The starting design was a 90-residue minibinder that laid its first and third helices against a largely helical face of a GntR family transcriptional regulator from Ezakiella.

Target: MDFTDRIPVYVQVQDAIIKKIILCDYKPGDKIPSIKDLAKDFKINANTVSKSLTDLEAQGILETRRGMGTYIVEDKDMIEETVDNYIGSRVSDIITEFEMLGIDKQRLIELVKEKTDDDNSKND

Starting design: SMSPSERLLRVATMMDELADEVEEIVKASGSEESEDLFEKAEEAFYEFIQLVKKFRSVPEDDEEAREEIIDEMLEALFKFLELVIKIVQQ

Predicted starting complex, target first:
Amino acid sequence: MDFTDRIPVYVQVQDAIIKKIILCDYKPGDKIPSIKDLAKDFKINANTVSKSLTDLEAQGILETRRGMGTYIVEDKDMIEETVDNYIGSRVSDIITEFEMLGIDKQRLIELVKEKTDDDNSKND
Amino acid sequence: SMSPSERLLRVATMMDELADEVEEIVKASGSEESEDLFEKAEEAFYEFIQLVKKFRSVPEDDEEAREEIIDEMLEALFKFLELVIKIVQQ
Repeated sequence: MDFTDRIPVYVQVQDAIIKKIILCDYKPGDKIPSIKDLAKDFKINANTVSKSLTDLEAQGILETRRGMGTYIVEDKDMIEETVDNYIGSRVSDIITEFEMLGIDKQRLIELVKEKTDDDNSKND
Repeated sequence: SMSPSERLLRVATMMDELADEVEEIVKASGSEESEDLFEKAEEAFYEFIQLVKKFRSVPEDDEEAREEIIDEMLEALFKFLELVIKIVQQ
């Protein structure tokens, strides 16, 4: 896995795990690879993997079963919320990247208002 | 710092990657409505790509033409993103 320098590595690991859920490589109730195996696969420090998994567990998408390992939760509503947040973050990242072209702040504000209002779209 | 053309190519790559992920959500849903929305999102993405090509064909010092194309790109971009959000919130 190739990591960027812009985003903390542990966040990128979290995104990779969530992407596997979206692609159905990980299903509800599946056991995910151990911290050691993930660290080997991602070629990163085990402490970074541990932080990623701890944060995902705190978000409620993973659960650790004592002596058994770490699992994807069975709660479909939690999975759906996690996916929604992931996609929302991707949308935000794209907007931010496009904004770096030097778009007028007023133009950006108008576009955000159109998106928020939704109920009163006129020509342009 | 990145040139405007390089930045637009990065945006297009990010949109393409997001479209791939959303396509899997659509497949998993089995929803005809989600499929129709995704088709429109793909059309908006294709429109954005054509505008990137148009932007790259205009002289770099023709700022008025470039600004007009960026406005059109912004519209195509937000149409794409709005449709993506609508799909995910179904």

Every structure and outcome here reflects a computed view of the interface rather than a laboratory measurement.

The binder's hydrophobic side chains covered a strip of target residues Ile87, Val91, Ile94, Ile95, Phe98 and Leu101. Along its rim, binder Arg7 and Arg10 formed salt bridges with target Glu97, binder Glu21 with target Lys19, and binder Asp71 with target Arg107.

## Step 1: Leu8Arg, Glu75Gln

When Leu8Arg and Glu75Gln were applied, predicted binding weakened sharply. Binder Leu8 had rested against target Phe98 and Leu101, while binder Glu75 had no regular partner. The variant could not be placed reliably, but putting a charge against that oily patch was the likelier cause.

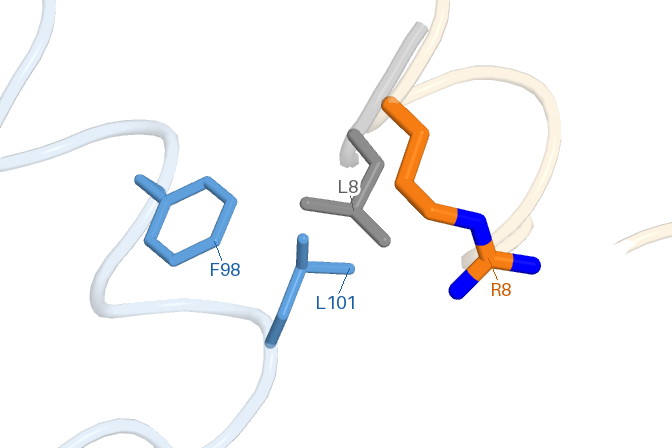
Leu8Arg beside target Phe98 and Leu101, with the old side chain gray, the new one orange and target residues blue. In every panel, a dashed line is a polar contact in that particular model; the discussion ignores those that don't recur across predictions.

## Step 2: Arg7Ile, Leu18Lys, Phe78Tyr

The Arg7Ile, Leu18Lys and Phe78Tyr variant was predicted to bind far less strongly, and its position was uncertain. Isoleucine could not keep the salt bridge to target Glu97, lysine brought charge to a position facing target Ile87 and Ile94, and tyrosine added a hydroxyl near target Ile95. Any of these could have hurt.

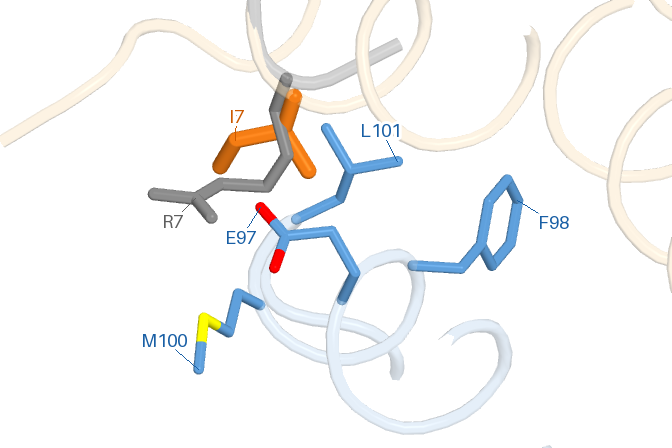
Arg7Ile, laid onto the earlier pose, near target Glu97, Met100 and Leu101.

## Step 3: Arg7Gly, Met73Gln

The Arg7Gly and Met73Gln variant was dropped, with weaker computed binding. Glycine gave up the bridge to target Glu97 and only grazed Leu101, while glutamine lost methionine's contact with target Phe98. Glycine's flexibility may also have unsettled the first helix.

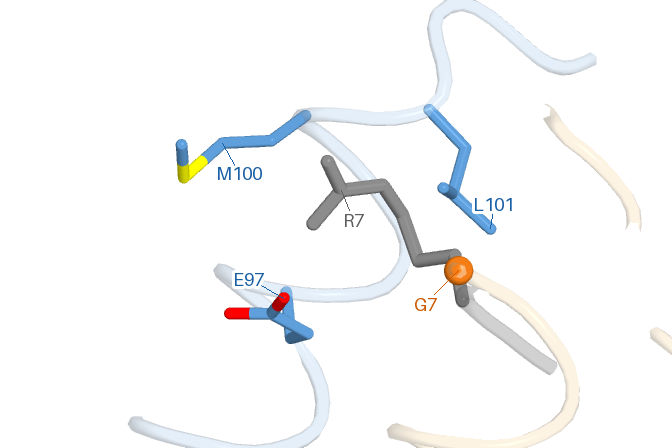
Arg7Gly beside target Glu97, Met100 and Leu101.

## Step 4: Glu24Ala, Lys53Glu

Glu24Ala and Lys53Glu left predicted affinity higher, and this variant became the working design. Alanine touched target Leu23 as glutamate had, and binder position 53 had no lasting contact before or after. A small nonpolar group may suit a leucine neighbor better, but the contacts did not clearly explain the gain; binder Glu21 even lost its salt bridge.

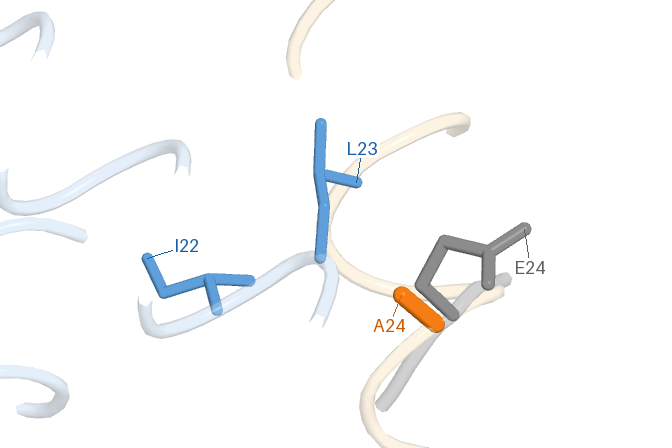
Glu24Ala beside target Ile22 and Leu23.

## Step 5: Arg7Asn, Leu18Phe

With Arg7Asn and Leu18Phe introduced, binding was expected to weaken greatly. No dependable pose emerged. Asparagine lacked the charge that paired with target Glu97, and a rigid ring may have fitted poorly where leucine had met target Ile87 and Ile94.

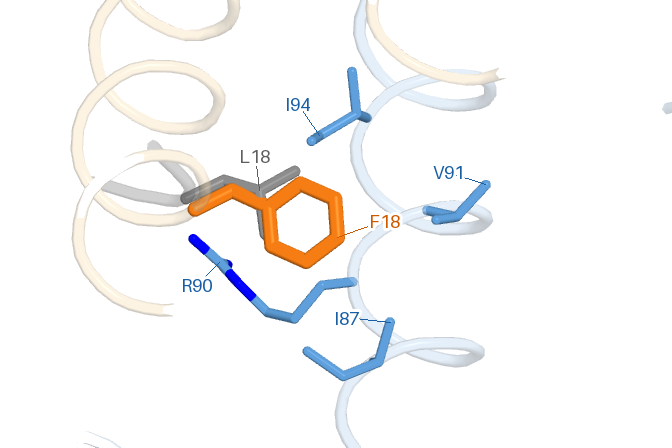
Leu18Phe among target Ile87, Arg90, Val91 and Ile94.

## Step 6: Val11Ile, Glu21Leu, Glu39Gln

The modeled complex suggested that Val11Ile, Glu21Leu and Glu39Gln tightened binding, and all three joined the working design. Binder Glu21 had hydrogen-bonded to target Tyr86. Leucine traded that bond for broader packing against target Ile22, Leu23, Tyr86 and Ile87. Binder Ile11 kept valine's partners, target Glu97 and Phe98, and binder position 39 stayed outside the interface. Covering more nonpolar surface plausibly helped, although no mutation was tested alone.

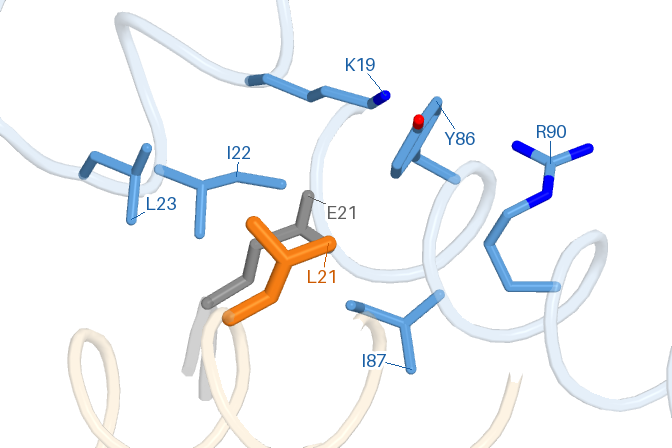
Glu21Leu among target Ile22, Leu23, Tyr86 and Ile87.

## Step 7: Arg7Asn, Leu81Phe, Val84Ile

When Arg7Asn, Leu81Phe and Val84Ile were applied, modeled binding fell steeply. Asparagine lost target Glu97 and Met100. Phenylalanine kept leucine's neighbors, target Val91, Ile94 and Ile95, and isoleucine merely brushed target Ile87. Binder Leu18 and Ile25 also lost packing, so added bulk may have shifted the fit, compounding the missing salt bridge.

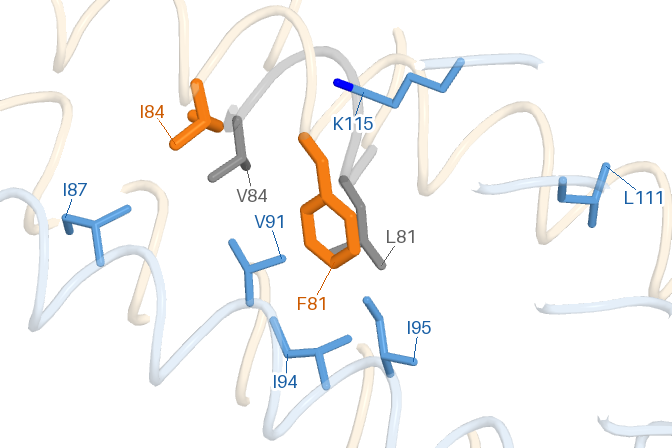
Leu81Phe and Val84Ile near target Ile87, Val91, Ile94 and Ile95.

## Step 8: Leu18Ile, Ile85Val, Val88Glu

The Leu18Ile, Ile85Val and Val88Glu variant was predicted to bind much less strongly. Binder position 18 exchanged target Ile87 for Arg90 and Val91, and the shorter binder Val85 no longer held target Val91. The new glutamate sat close to target Asp84, where like charges probably repelled.

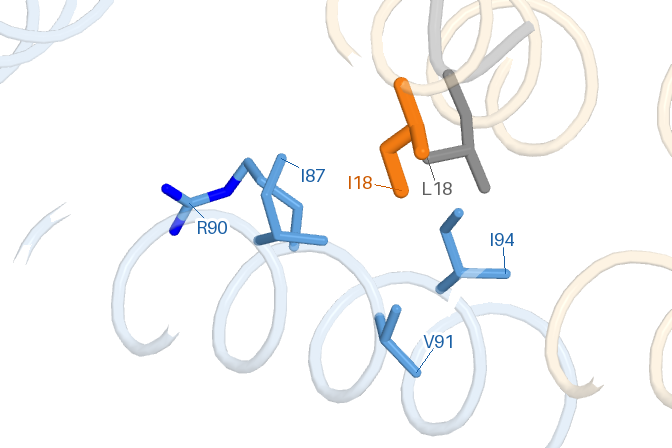
Leu18Ile among target Ile87, Arg90, Val91 and Ile94.

## Step 9: Leu21Phe, Leu74Met, Leu81Ile

The Leu21Phe, Leu74Met and Leu81Ile variant was set aside for weaker predicted binding. Phenylalanine reached target Asp15, Ile18 and Lys19 but left Leu23 and Ile87. Methionine added target Ile103 and Leu111, while isoleucine lost target Ile94. Binder Leu18 and Ile25 also released target Ile87, so new peripheral contacts apparently did not repay losses along the strip.

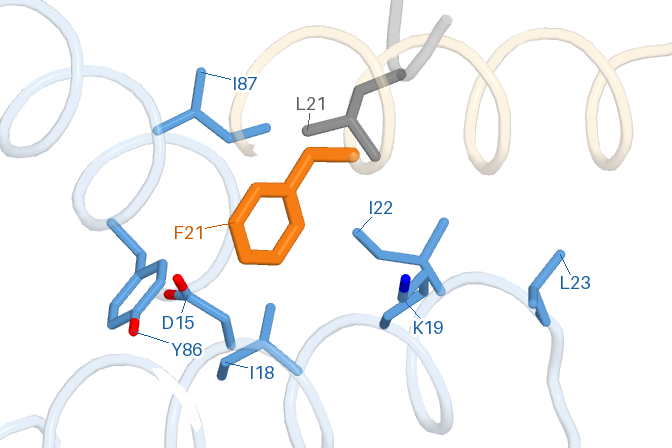
Leu21Phe near target Asp15, Ile18, Lys19, Ile22 and Tyr86.

## Step 10: Leu21Tyr, Gln89Met

Leu21Tyr and Gln89Met left computed affinity lower. Tyrosine gained target Lys19 but lost Leu23, and methionine only skimmed target Asp84. A flat aromatic ring seemed to fit this patch less well than leucine.

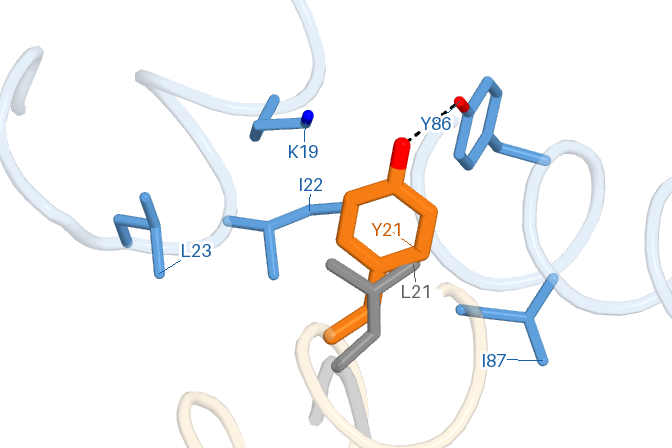
Leu21Tyr among target Lys19, Ile22, Leu23, Tyr86 and Ile87.

## Step 11: Val22Gly, Met73Gln, Phe78Leu

With Val22Gly, Met73Gln and Phe78Leu introduced, binding was expected to weaken. Glutamine still met target Phe98, while binder position 78 swapped target Leu108 and Leu111 for Lys115. Binder position 22 had no regular target partner, but glycine there may have loosened the helix, since nearby binder Leu18 and Ile25 both lost packing.

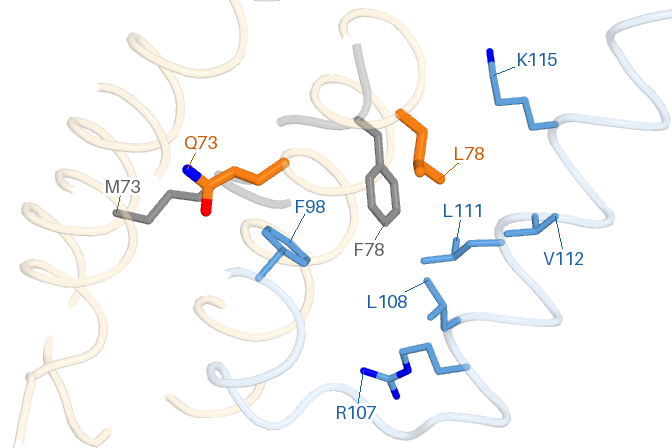
Phe78Leu and Met73Gln near target Phe98, Leu108, Leu111 and Lys115.

## Step 12: Leu21Ser, Gln89Tyr

The modeled complex suggested that Leu21Ser and Gln89Tyr loosened binding. Small, polar serine scarcely reached the patch leucine had covered. Tyrosine hydrogen-bonded to the backbone of target Asp84 and Gly88, apparently too little compensation for the lost hydrophobic packing.

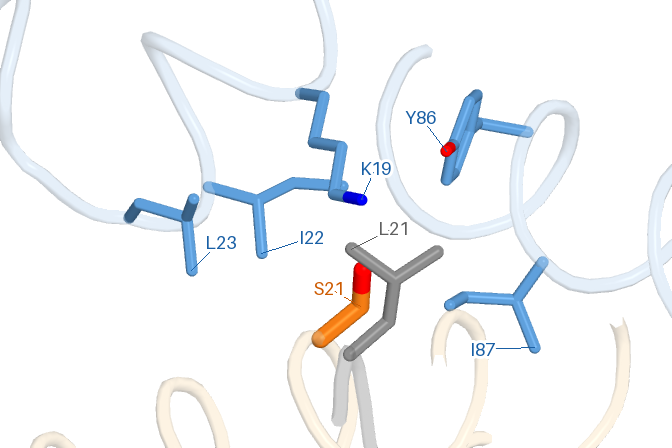
Leu21Ser among target Ile22, Leu23, Tyr86 and Ile87.

## Step 13: Leu74Gly, Phe78Leu

When Leu74Gly and Phe78Leu were applied, predicted binding stayed about the same, and neither was kept. Glycine lost target Leu108 and only grazed Phe98, while binder position 78 let go of target Leu108 and Leu111. This edge may have contributed little, though the contacts alone did not explain such tolerance.

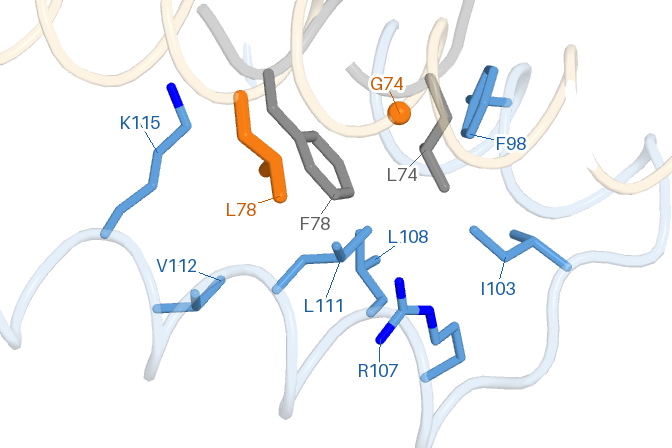
Leu74Gly and Phe78Leu near target Phe98, Leu108 and Leu111.

## Step 14: Leu8Glu, Ile25Leu

The Leu8Glu and Ile25Leu variant was predicted to bind less strongly. Both positions kept their partners: target Leu101 for glutamate, and target Ile22, Val83 and Ile87 for leucine. The cost may have come from partly stripping water from a charged group against a hydrophobic neighbor.

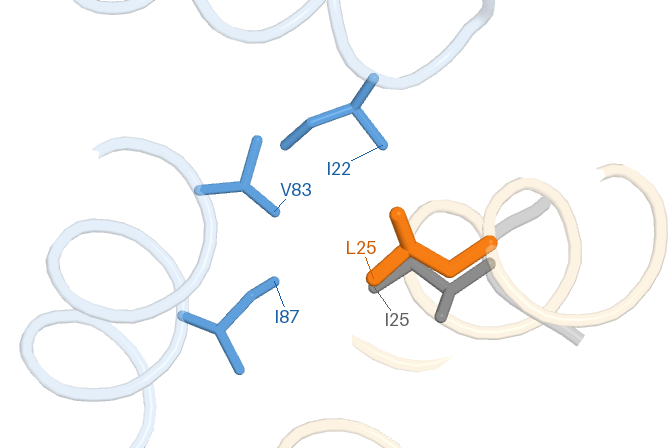
Ile25Leu beside target Ile22, Val83 and Ile87.

## Step 15: Ile70Leu, Phe78His

The Ile70Leu and Phe78His variant brought no clear gain or loss in modeled binding, so the working design stood. Leucine kept target Ile103 but lost Phe98, and histidine kept target Leu111 but lost Leu108. Binder Leu8 regained target Phe98, perhaps offsetting those losses.

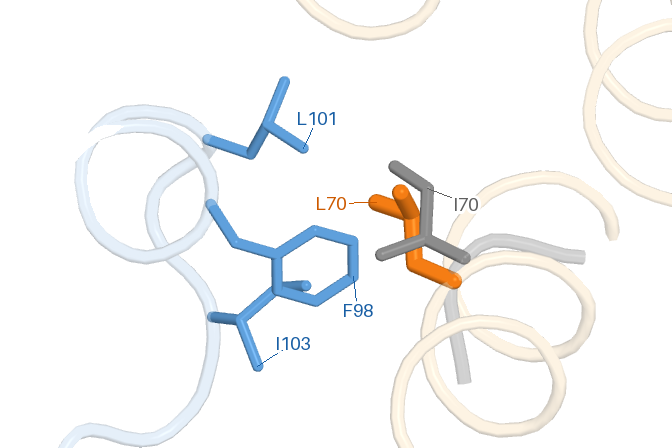
Ile70Leu near target Phe98, Leu101 and Ile103.

## Step 16: Met73Gln, Leu81Asn

Met73Gln and Leu81Asn left predicted affinity higher, and both were kept. Glutamine stayed on target Phe98, while asparagine retained target Val91 but lost Ile94 and Ile95, which hardly explained a gain. Elsewhere, binder Arg10 replaced a like-charge encounter with target Arg6 by a hydrogen bond to its backbone, and binder Leu9 settled against the same residue. A small shift in seating may have helped. Met73Gln had also appeared in two losing variants, so neither mutation could be credited alone.

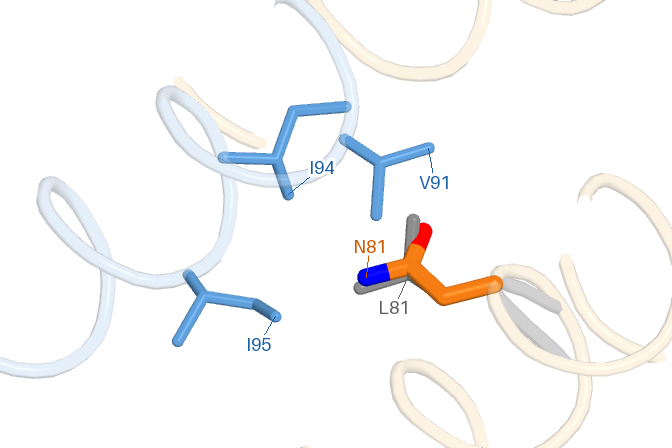
Leu81Asn, with the old binder laid onto the new pose, near target Val91, Ile94 and Ile95.

## The resulting design

The best design carried Val11Ile, Glu21Leu, Glu24Ala, Glu39Gln, Lys53Glu, Met73Gln and Leu81Asn. It was predicted to bind far better than the start, with a confidently modeled interface.

Final design: SMSPSERLLRIATMMDELADLVEAIVKASGSEESEDLFQKAEEAFYEFIQLVEKFRSVPEDDEEAREEIIDEQLEALFKFNELVIKIVQQ

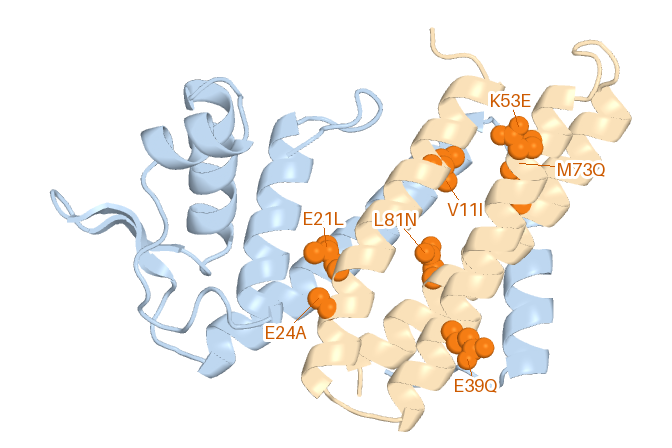
The final complex, with the target pale blue, the binder pale orange and side chains that differ from the start as orange spheres.

## What the target wanted

The predictions favored a first helix presenting aliphatic side chains to the target's hydrophobic surface. Binder Leu8 and Ile11 covered target Leu101 and Phe98, binder Leu18 spanned target Ile87 and Ile94, and binder Leu21, Ala24 and Ile25 gathered around target Ile22, Leu23, Tyr86 and Ile87. Designs with leucine at binder position 21 outperformed those with glutamate, serine or an aromatic ring. At the rim, the favored designs paired binder Arg7 and Arg10 with target Glu97, and binder Asp71 with target Arg107.

The third helix appeared more forgiving, accepting some changes at positions 70, 74 and 78 and neutral polar side chains at 73 and 81. Since mutations always came in groups, each preference remained an inference. Within that limit, the predictions argued against replacing binder Arg7 or Leu18, placing charge at binder position 8, putting glycine in the first helix, or setting an acid beside target Asp84.